Designing a minibinder against a DUF1579 protein

The target is a DUF1579 domain-containing protein from Saccharothrix.

Target sequence: MTKPLDRRSMLRVSALTGLVGAAGVGTVAPALADPRRPDGAGPDGNSPDGTGRDGTGTNRLRRIPGLWEATLVIQEQQRRELALWNLSEDGMFLHTGDNGGTGFGRWERSGLSTFTVTFREFVLTAEGALEGQLRIRETCTFTGADTIEVSSVARFFTPEGSLLGTFHATGTGSRVND

Starting binder: MTIKEVEKLFVEQAEIVVKNSPPEEKEERGEELTFKVIEEYGVPNRDQQRVFFLLPRVLDKDRQQ

Predicted complex (target, then binder):
Amino acid sequence: MTKPLDRRSMLRVSALTGLVGAAGVGTVAPALADPRRPDGAGPDGNSPDGTGRDGTGTNRLRRIPGLWEATLVIQEQQRRELALWNLSEDGMFLHTGDNGGTGFGRWERSGLSTFTVTFREFVLTAEGALEGQLRIRETCTFTGADTIEVSSVARFFTPEGSLLGTFHATGTGSRVND
Amino acid sequence: MTIKEVEKLFVEQAEIVVKNSPPEEKEERGEELTFKVIEEYGVPNRDQQRVFFLLPRVLDKDRQQ
């Protein structure tokens, strides 16, 4: 059942080095790695009345809703994906990727500086035939008021519902403030 | 070469490679072919996902035969 990393892992590393890793993947850690900011984004800011204060304490919740741009590296595919996300105030999540994929789901705050996303995305062939469905779960951790780190697990299902594979991605996201 | 042609070529080659590989090597050999095809035919990043997702279907079909 469990197999050690072997030729497959080395092959993936080689392809990543040639395509993605030289410029993008190794530099995804922003200088804003400290989640403790003066603007009050701190520990549990979800007080009983739901009110956070800025500028003075560590109780301020990070603001989650809005438009985000994420860059993800899919480990099993050794490739980068650029995505746009809409996180609605009511918990809806929309995803579109530079691969043409569109996904829909929900987000939910899961901690003081974390939220989770659960969403689905159809996978089509180049001719538009349904190949299957991805079911994706992400954990996002704020690294600043407008920046996050992302950890993602995606499961690929046939149209009939059988699990065929699992994929892992990591990356960063930044709020779009236009 | 169009991405449609690459997908067709990949499926044809993957079916042969997977069928002719020992059971414990089918996944690895299929993955090696996937990366080779992407590199050889210069598949753009946006199209690569579709090629990667063809392999699980080929492997599943092989297990059913």

All structures and binding effects here are computed predictions, not experimental findings.

Problem. Rank E7W+R46Q+R50T+R57I against the starting binder: which should bind more strongly?

Solution. The starting binder, by a wide predicted margin, so it remains the incumbent. Its Glu7 (helix 1) and Arg57 (helix 3) hydrogen-bond to the target's backbone at Ala126 and Glu131 respectively, while its Arg50 lies against target residues Leu124 to Ala126. The variant cannot be placed reliably, so no single replacement can be blamed.

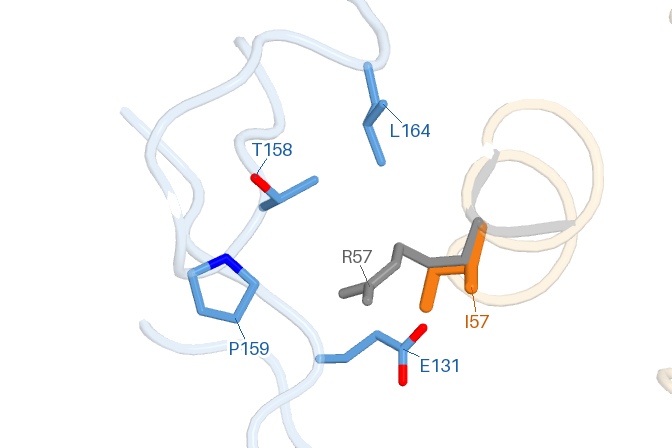
R57I overlaid on the starting pose near target Glu131 and Leu164, with the old side chain gray, the new orange and target residues blue. Here and below, any dashes link polar atoms that lie close in one sampled model; the text counts only contacts that most of the models share.

Problem. Could K4E+V51F+P56A+D60Y give the binder a tighter hold?

Solution. Yes, the modelled hold is tighter, and this becomes the incumbent. On binder helix 3, Tyr60 keeps aspartate's contact with target Leu164 and adds packing and a hydrogen bond to target Ser162. Ala56 touches less than proline did, but may suit the helix better. Binder Glu4 keeps target Ala126, and Phe51 makes no lasting contact. The binder shifts, and the credit cannot be divided.

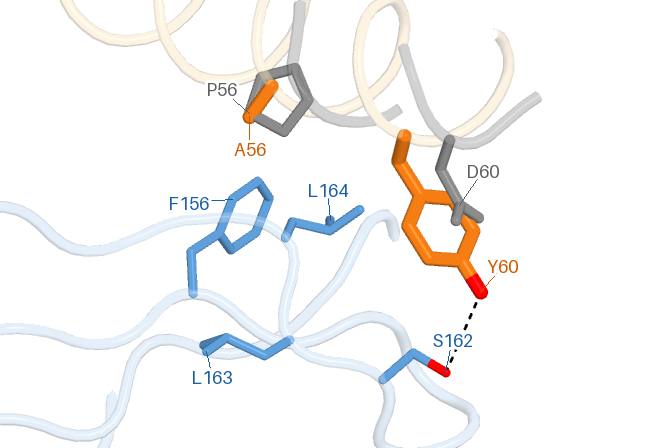
D60Y and P56A beside target Phe156, Ser162 and Leu164.

Problem. Say whether E4R+Q48D+F52L+F53L raises binding.

Solution. It doesn't; predicted binding falls sharply, and the variant is dropped. In the incumbent's helix 3, Phe53 sits among target Val123, Leu134, Phe156 and Phe167, while Phe52 meets target Gln77 and Phe167. Leucines may fill this largely hydrophobic patch less well, though no dependable pose emerges to show it.

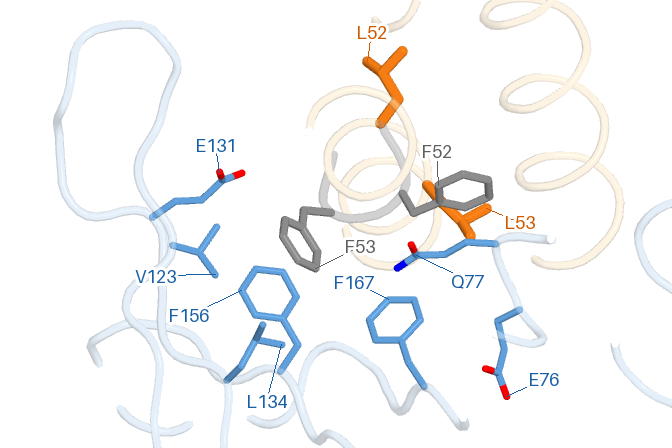
F53L and F52L overlaid on the incumbent's pose near target Gln77, Val123, Leu134, Phe156 and Phe167.

Problem. Is the interaction likely to be reinforced by E31R+N45H+R57I?

Solution. Yes, likely greatly reinforced, and all three replacements carry forward. Binder Ile57 gives up arginine's salt bridge and hydrogen bond to target Glu131, packing instead against Glu131, Phe156 and Leu164, plausibly extending the hydrophobic contact. In the shifted pose, binder His45 (helix 3) hydrogen-bonds to target Asp98, where asparagine rested on Arg79, and binder Arg31 (helix 2) grazes target Glu76. R57I also appeared in the first round, so its companions evidently matter.

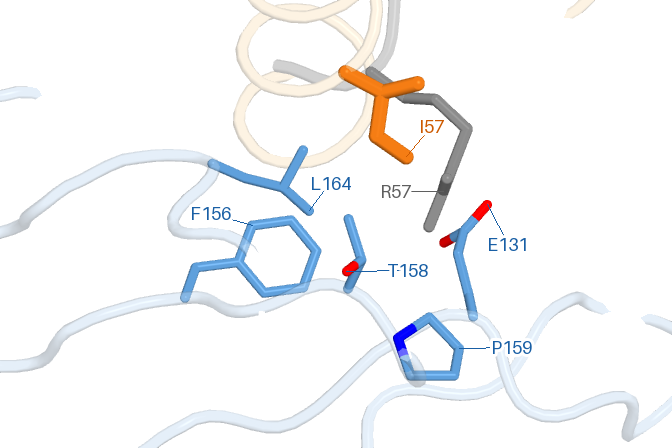
R57I beside target Glu131, Phe156 and Leu164.

Problem. Which should bind more strongly, F35A+R46K+F52Y+A56W or the incumbent?

Solution. The incumbent appears far stronger and stays. Alanine removes the helix 2 ring that lay against target Gln77 and Gln78, while tryptophan adds bulk where binder Ala56 met target Phe156 and Leu164. Either could hurt, but the variant's position is too uncertain to tell.

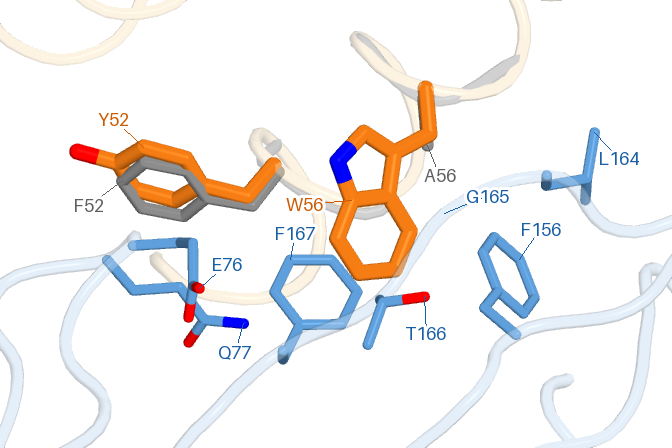
A56W and F52Y overlaid on the incumbent's pose near target Gln77, Phe156, Leu164 and Phe167.

Problem. Could L54K tighten the binder's hold?

Solution. Yes, the predicted hold is tighter, and Lys54 is kept. Leucine on binder helix 3 only brushed target Glu131; lysine lies against it and forms a salt bridge. Meeting an acid with a positive charge probably explains the gain, although the binder also moves and its Arg50 surrenders a bridge to the same glutamate.

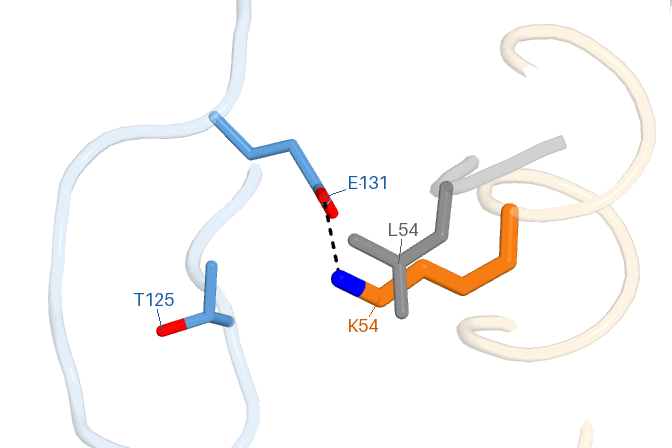
L54K beside target Thr125 and Glu131.

Problem. Say whether E32H+L33A+A56E+Y60L raises binding.

Solution. It doesn't; computed binding is much lower, and the incumbent stands. Binder Glu56 puts a charge against target Phe156 and Phe167, probably a poor match. Binder Leu60 keeps target Leu164 but loses Ser162, and binder Ile57 leaves target Phe156. Neither helix 2 replacement makes steady contact.

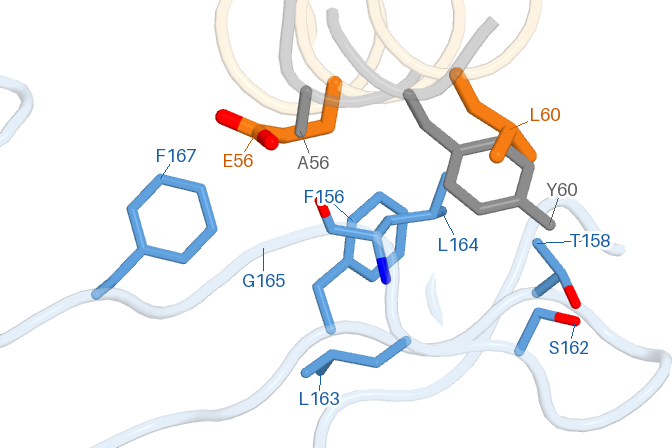
A56E and Y60L near target Phe156, Ser162, Leu164 and Phe167.

Problem. Is L33F likely to reinforce the interaction?

Solution. No, it is likely left as is, and the replacement is not kept. Leucine on binder helix 2 had no lasting contact, whereas phenylalanine, in a shifted pose, reaches target Met10, Val13, Ser14 and Thr17. The contacts do not explain why this brings no gain.

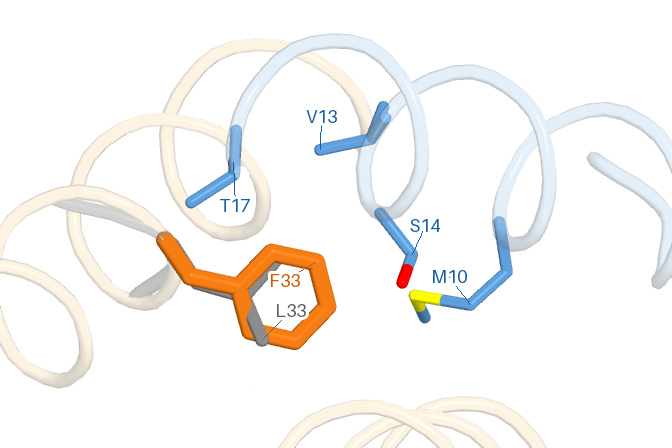
L33F near target Met10, Val13, Ser14 and Thr17, with the old binder overlaid on the new pose.

Problem. Rank F35L+H45Y+R46K+F53I against the incumbent.

Solution. The incumbent is predicted to bind far more strongly and stays. Binder Tyr45 adds hydrogen bonds to target Arg79 and the Arg80 backbone, but binder Ile53 no longer reaches target Leu134, and binder Leu35 trades target Val13 and Gln77 for Met10. Extra polar bonds may be unable to offset an underfilled hydrophobic patch.

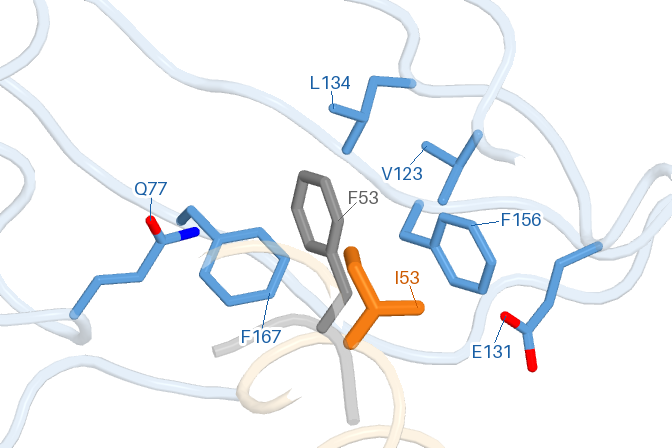
F53I among target Val123, Leu134, Phe156 and Phe167.

Problem. Could R29Q+E39Y+Q49D give a tighter hold?

Solution. No, the modelled hold stays similar, so none is adopted. On binder helix 3, Asp49 keeps glutamine's hydrogen bond to target Asn99 but not the one to Gln77. On helix 2, Tyr39 finds target Leu5, while Gln29 makes no steady contact. These changes may be minor, or may cancel.

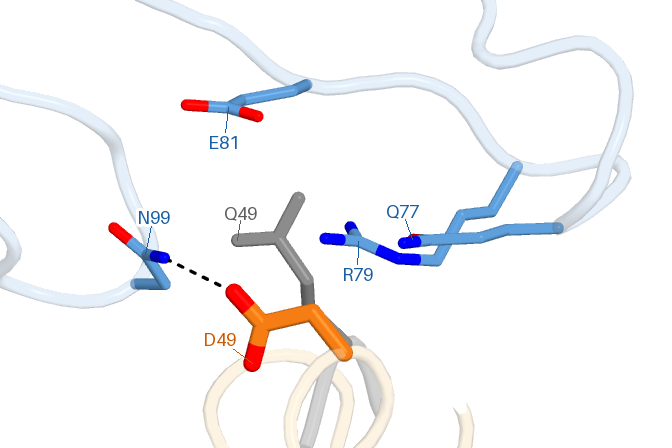
Q49D near target Gln77, Arg79 and Asn99.

Problem. Say whether E4M+R29Q+F35L+E39D raises binding.

Solution. It doesn't; predicted binding is flat, and the incumbent remains. Binder Met4 keeps contact with target Ala126 and Glu127 while removing a negative charge near the latter. Binder Leu35 merely skims target Gln77 and Gln78. Leucine is tolerable in this company, suggesting that F35L alone does not explain round nine.

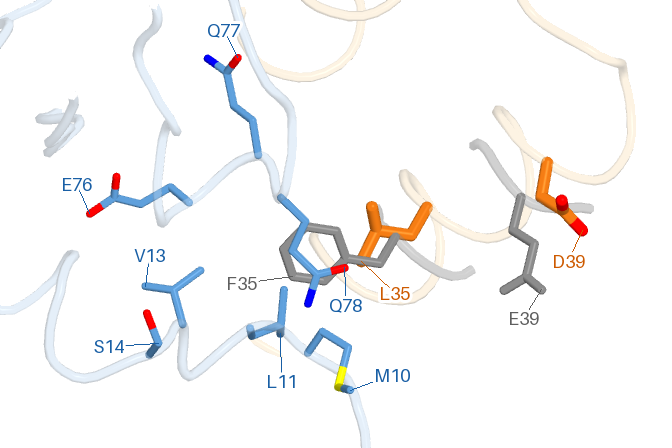
F35L and E39D near target Val13, Gln77 and Gln78.

Problem. Is E32D+R46E+A56S likely to reinforce the interaction?

Solution. No, it is likely severely undermined, and the variant is set aside. Binder Ser56 loses alanine's packing against target Phe156 and Leu164, only grazing Phe167. Binder Arg46, at the start of helix 3, had lightly touched target Asp98 and Asn99, so reversing its charge may introduce repulsion from the aspartate. Binder Asp32 has no steady partner.

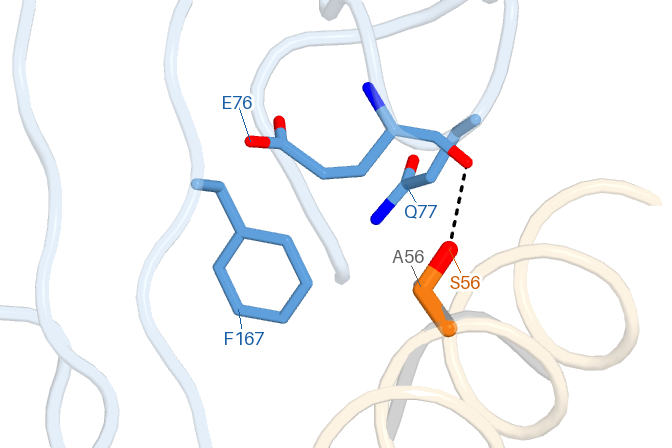
A56S near target Gln77 and Phe167, with the old binder overlaid on the new pose.

Problem. Which should bind more strongly, R31Q+F35R+H45D+F53H or the incumbent?

Solution. The incumbent appears much stronger and is retained. Binder His53 loses target Leu134 and brings a polar ring into hydrophobic surroundings. Binder Asp45 loses the hydrogen bond to target Asp98, which it may repel, and binder Arg35 keeps only target Gln78. Any of these could contribute; binder Gln31 preserves the contact with target Glu76.

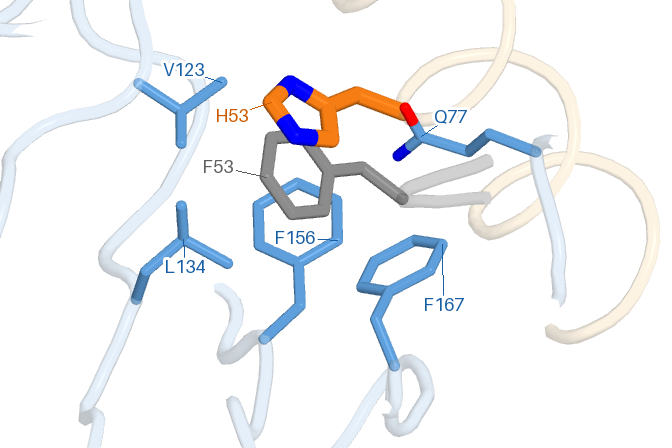
F53H among target Val123, Leu134, Phe156 and Phe167.

Problem. Could A56W alone tighten the hold?

Solution. No, the predicted hold is looser, so alanine stays. Binder Trp56 keeps target Phe156 and Leu164 and adds Gly165, Thr166 and Phe167, yet binder Ile57 loses target Leu164. The large ring may disturb its neighbour's fit, costing more than it adds.

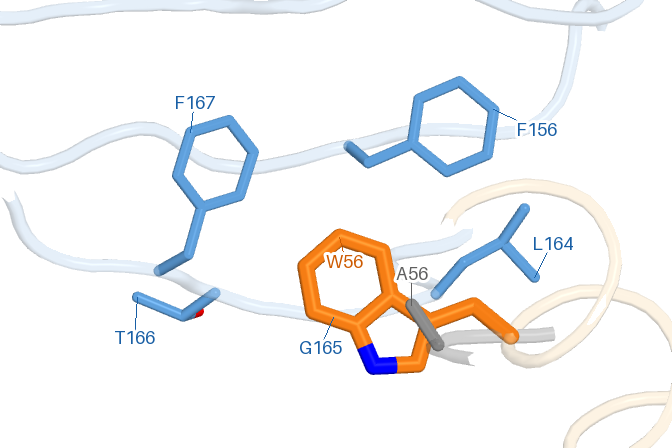
A56W beside target Phe156 and Leu164 through Phe167.

Problem. Say whether E25Q+E32R+F35R+K54R raises binding.

Solution. It doesn't; it lowers computed binding, and the incumbent holds. Binder Arg35 hydrogen-bonds to target Gln78 but gives up Val13 and Gln77. Binder Arg54 retains the salt bridge to target Glu131 without lysine's packing, while binder Gln25 and Arg32 make no lasting contact. Lost packing is a plausible cause.

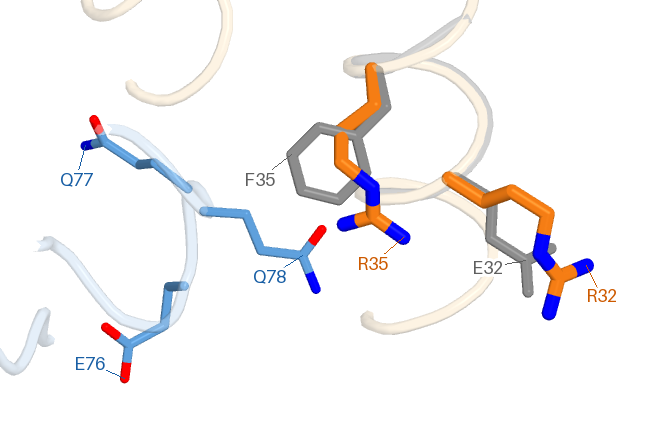
F35R and E32R near target Glu76, Gln77 and Gln78, with the old binder overlaid on the new pose.

The best design overall comes from round six and carries K4E+E31R+N45H+V51F+L54K+P56A+R57I+D60Y. It is predicted to bind far better than the starting binder, with a confidently modelled interface.

Final binder: MTIEEVEKLFVEQAEIVVKNSPPEEKEERGRELTFKVIEEYGVPHRDQQRFFFKLAIVLYKDRQQ

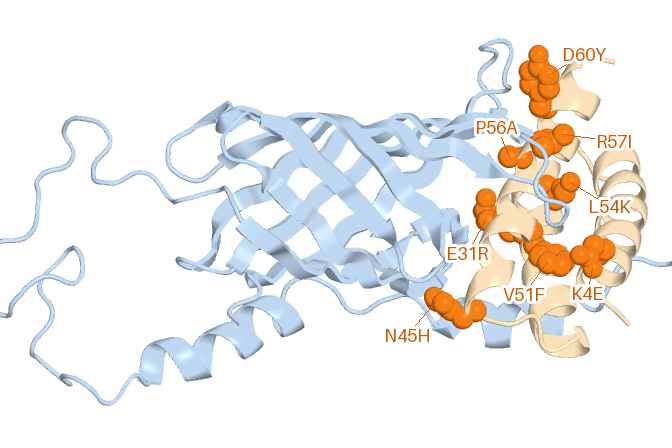
The final complex, with the target pale blue, the binder pale orange and side chains that differ from the start as orange spheres.

What does this target want? The predictions favor a binder whose helix 3 covers the hydrophobic patch of target Val123, Leu134, Phe156, Leu164 and Phe167. That means phenylalanine at binder position 53, small nonpolar alanine at 56, isoleucine at 57 and tyrosine at 60. Around the patch, they favor binder Lys54 opposite target Glu131 and a hydrogen-bonding His45 opposite target Asp98, with binder Phe35 and Phe52 resting on target Gln77. Of these, only Lys54 and Ala56 are supported by single replacements.

The predictions argue against bulk at binder position 56. Less directly, since several replacements came together, they discourage polar side chains there, substitutes for Phe53, arginine at 35 and acids at 45 or 46. They offer no reward for extra contact with the target's N-terminal stretch.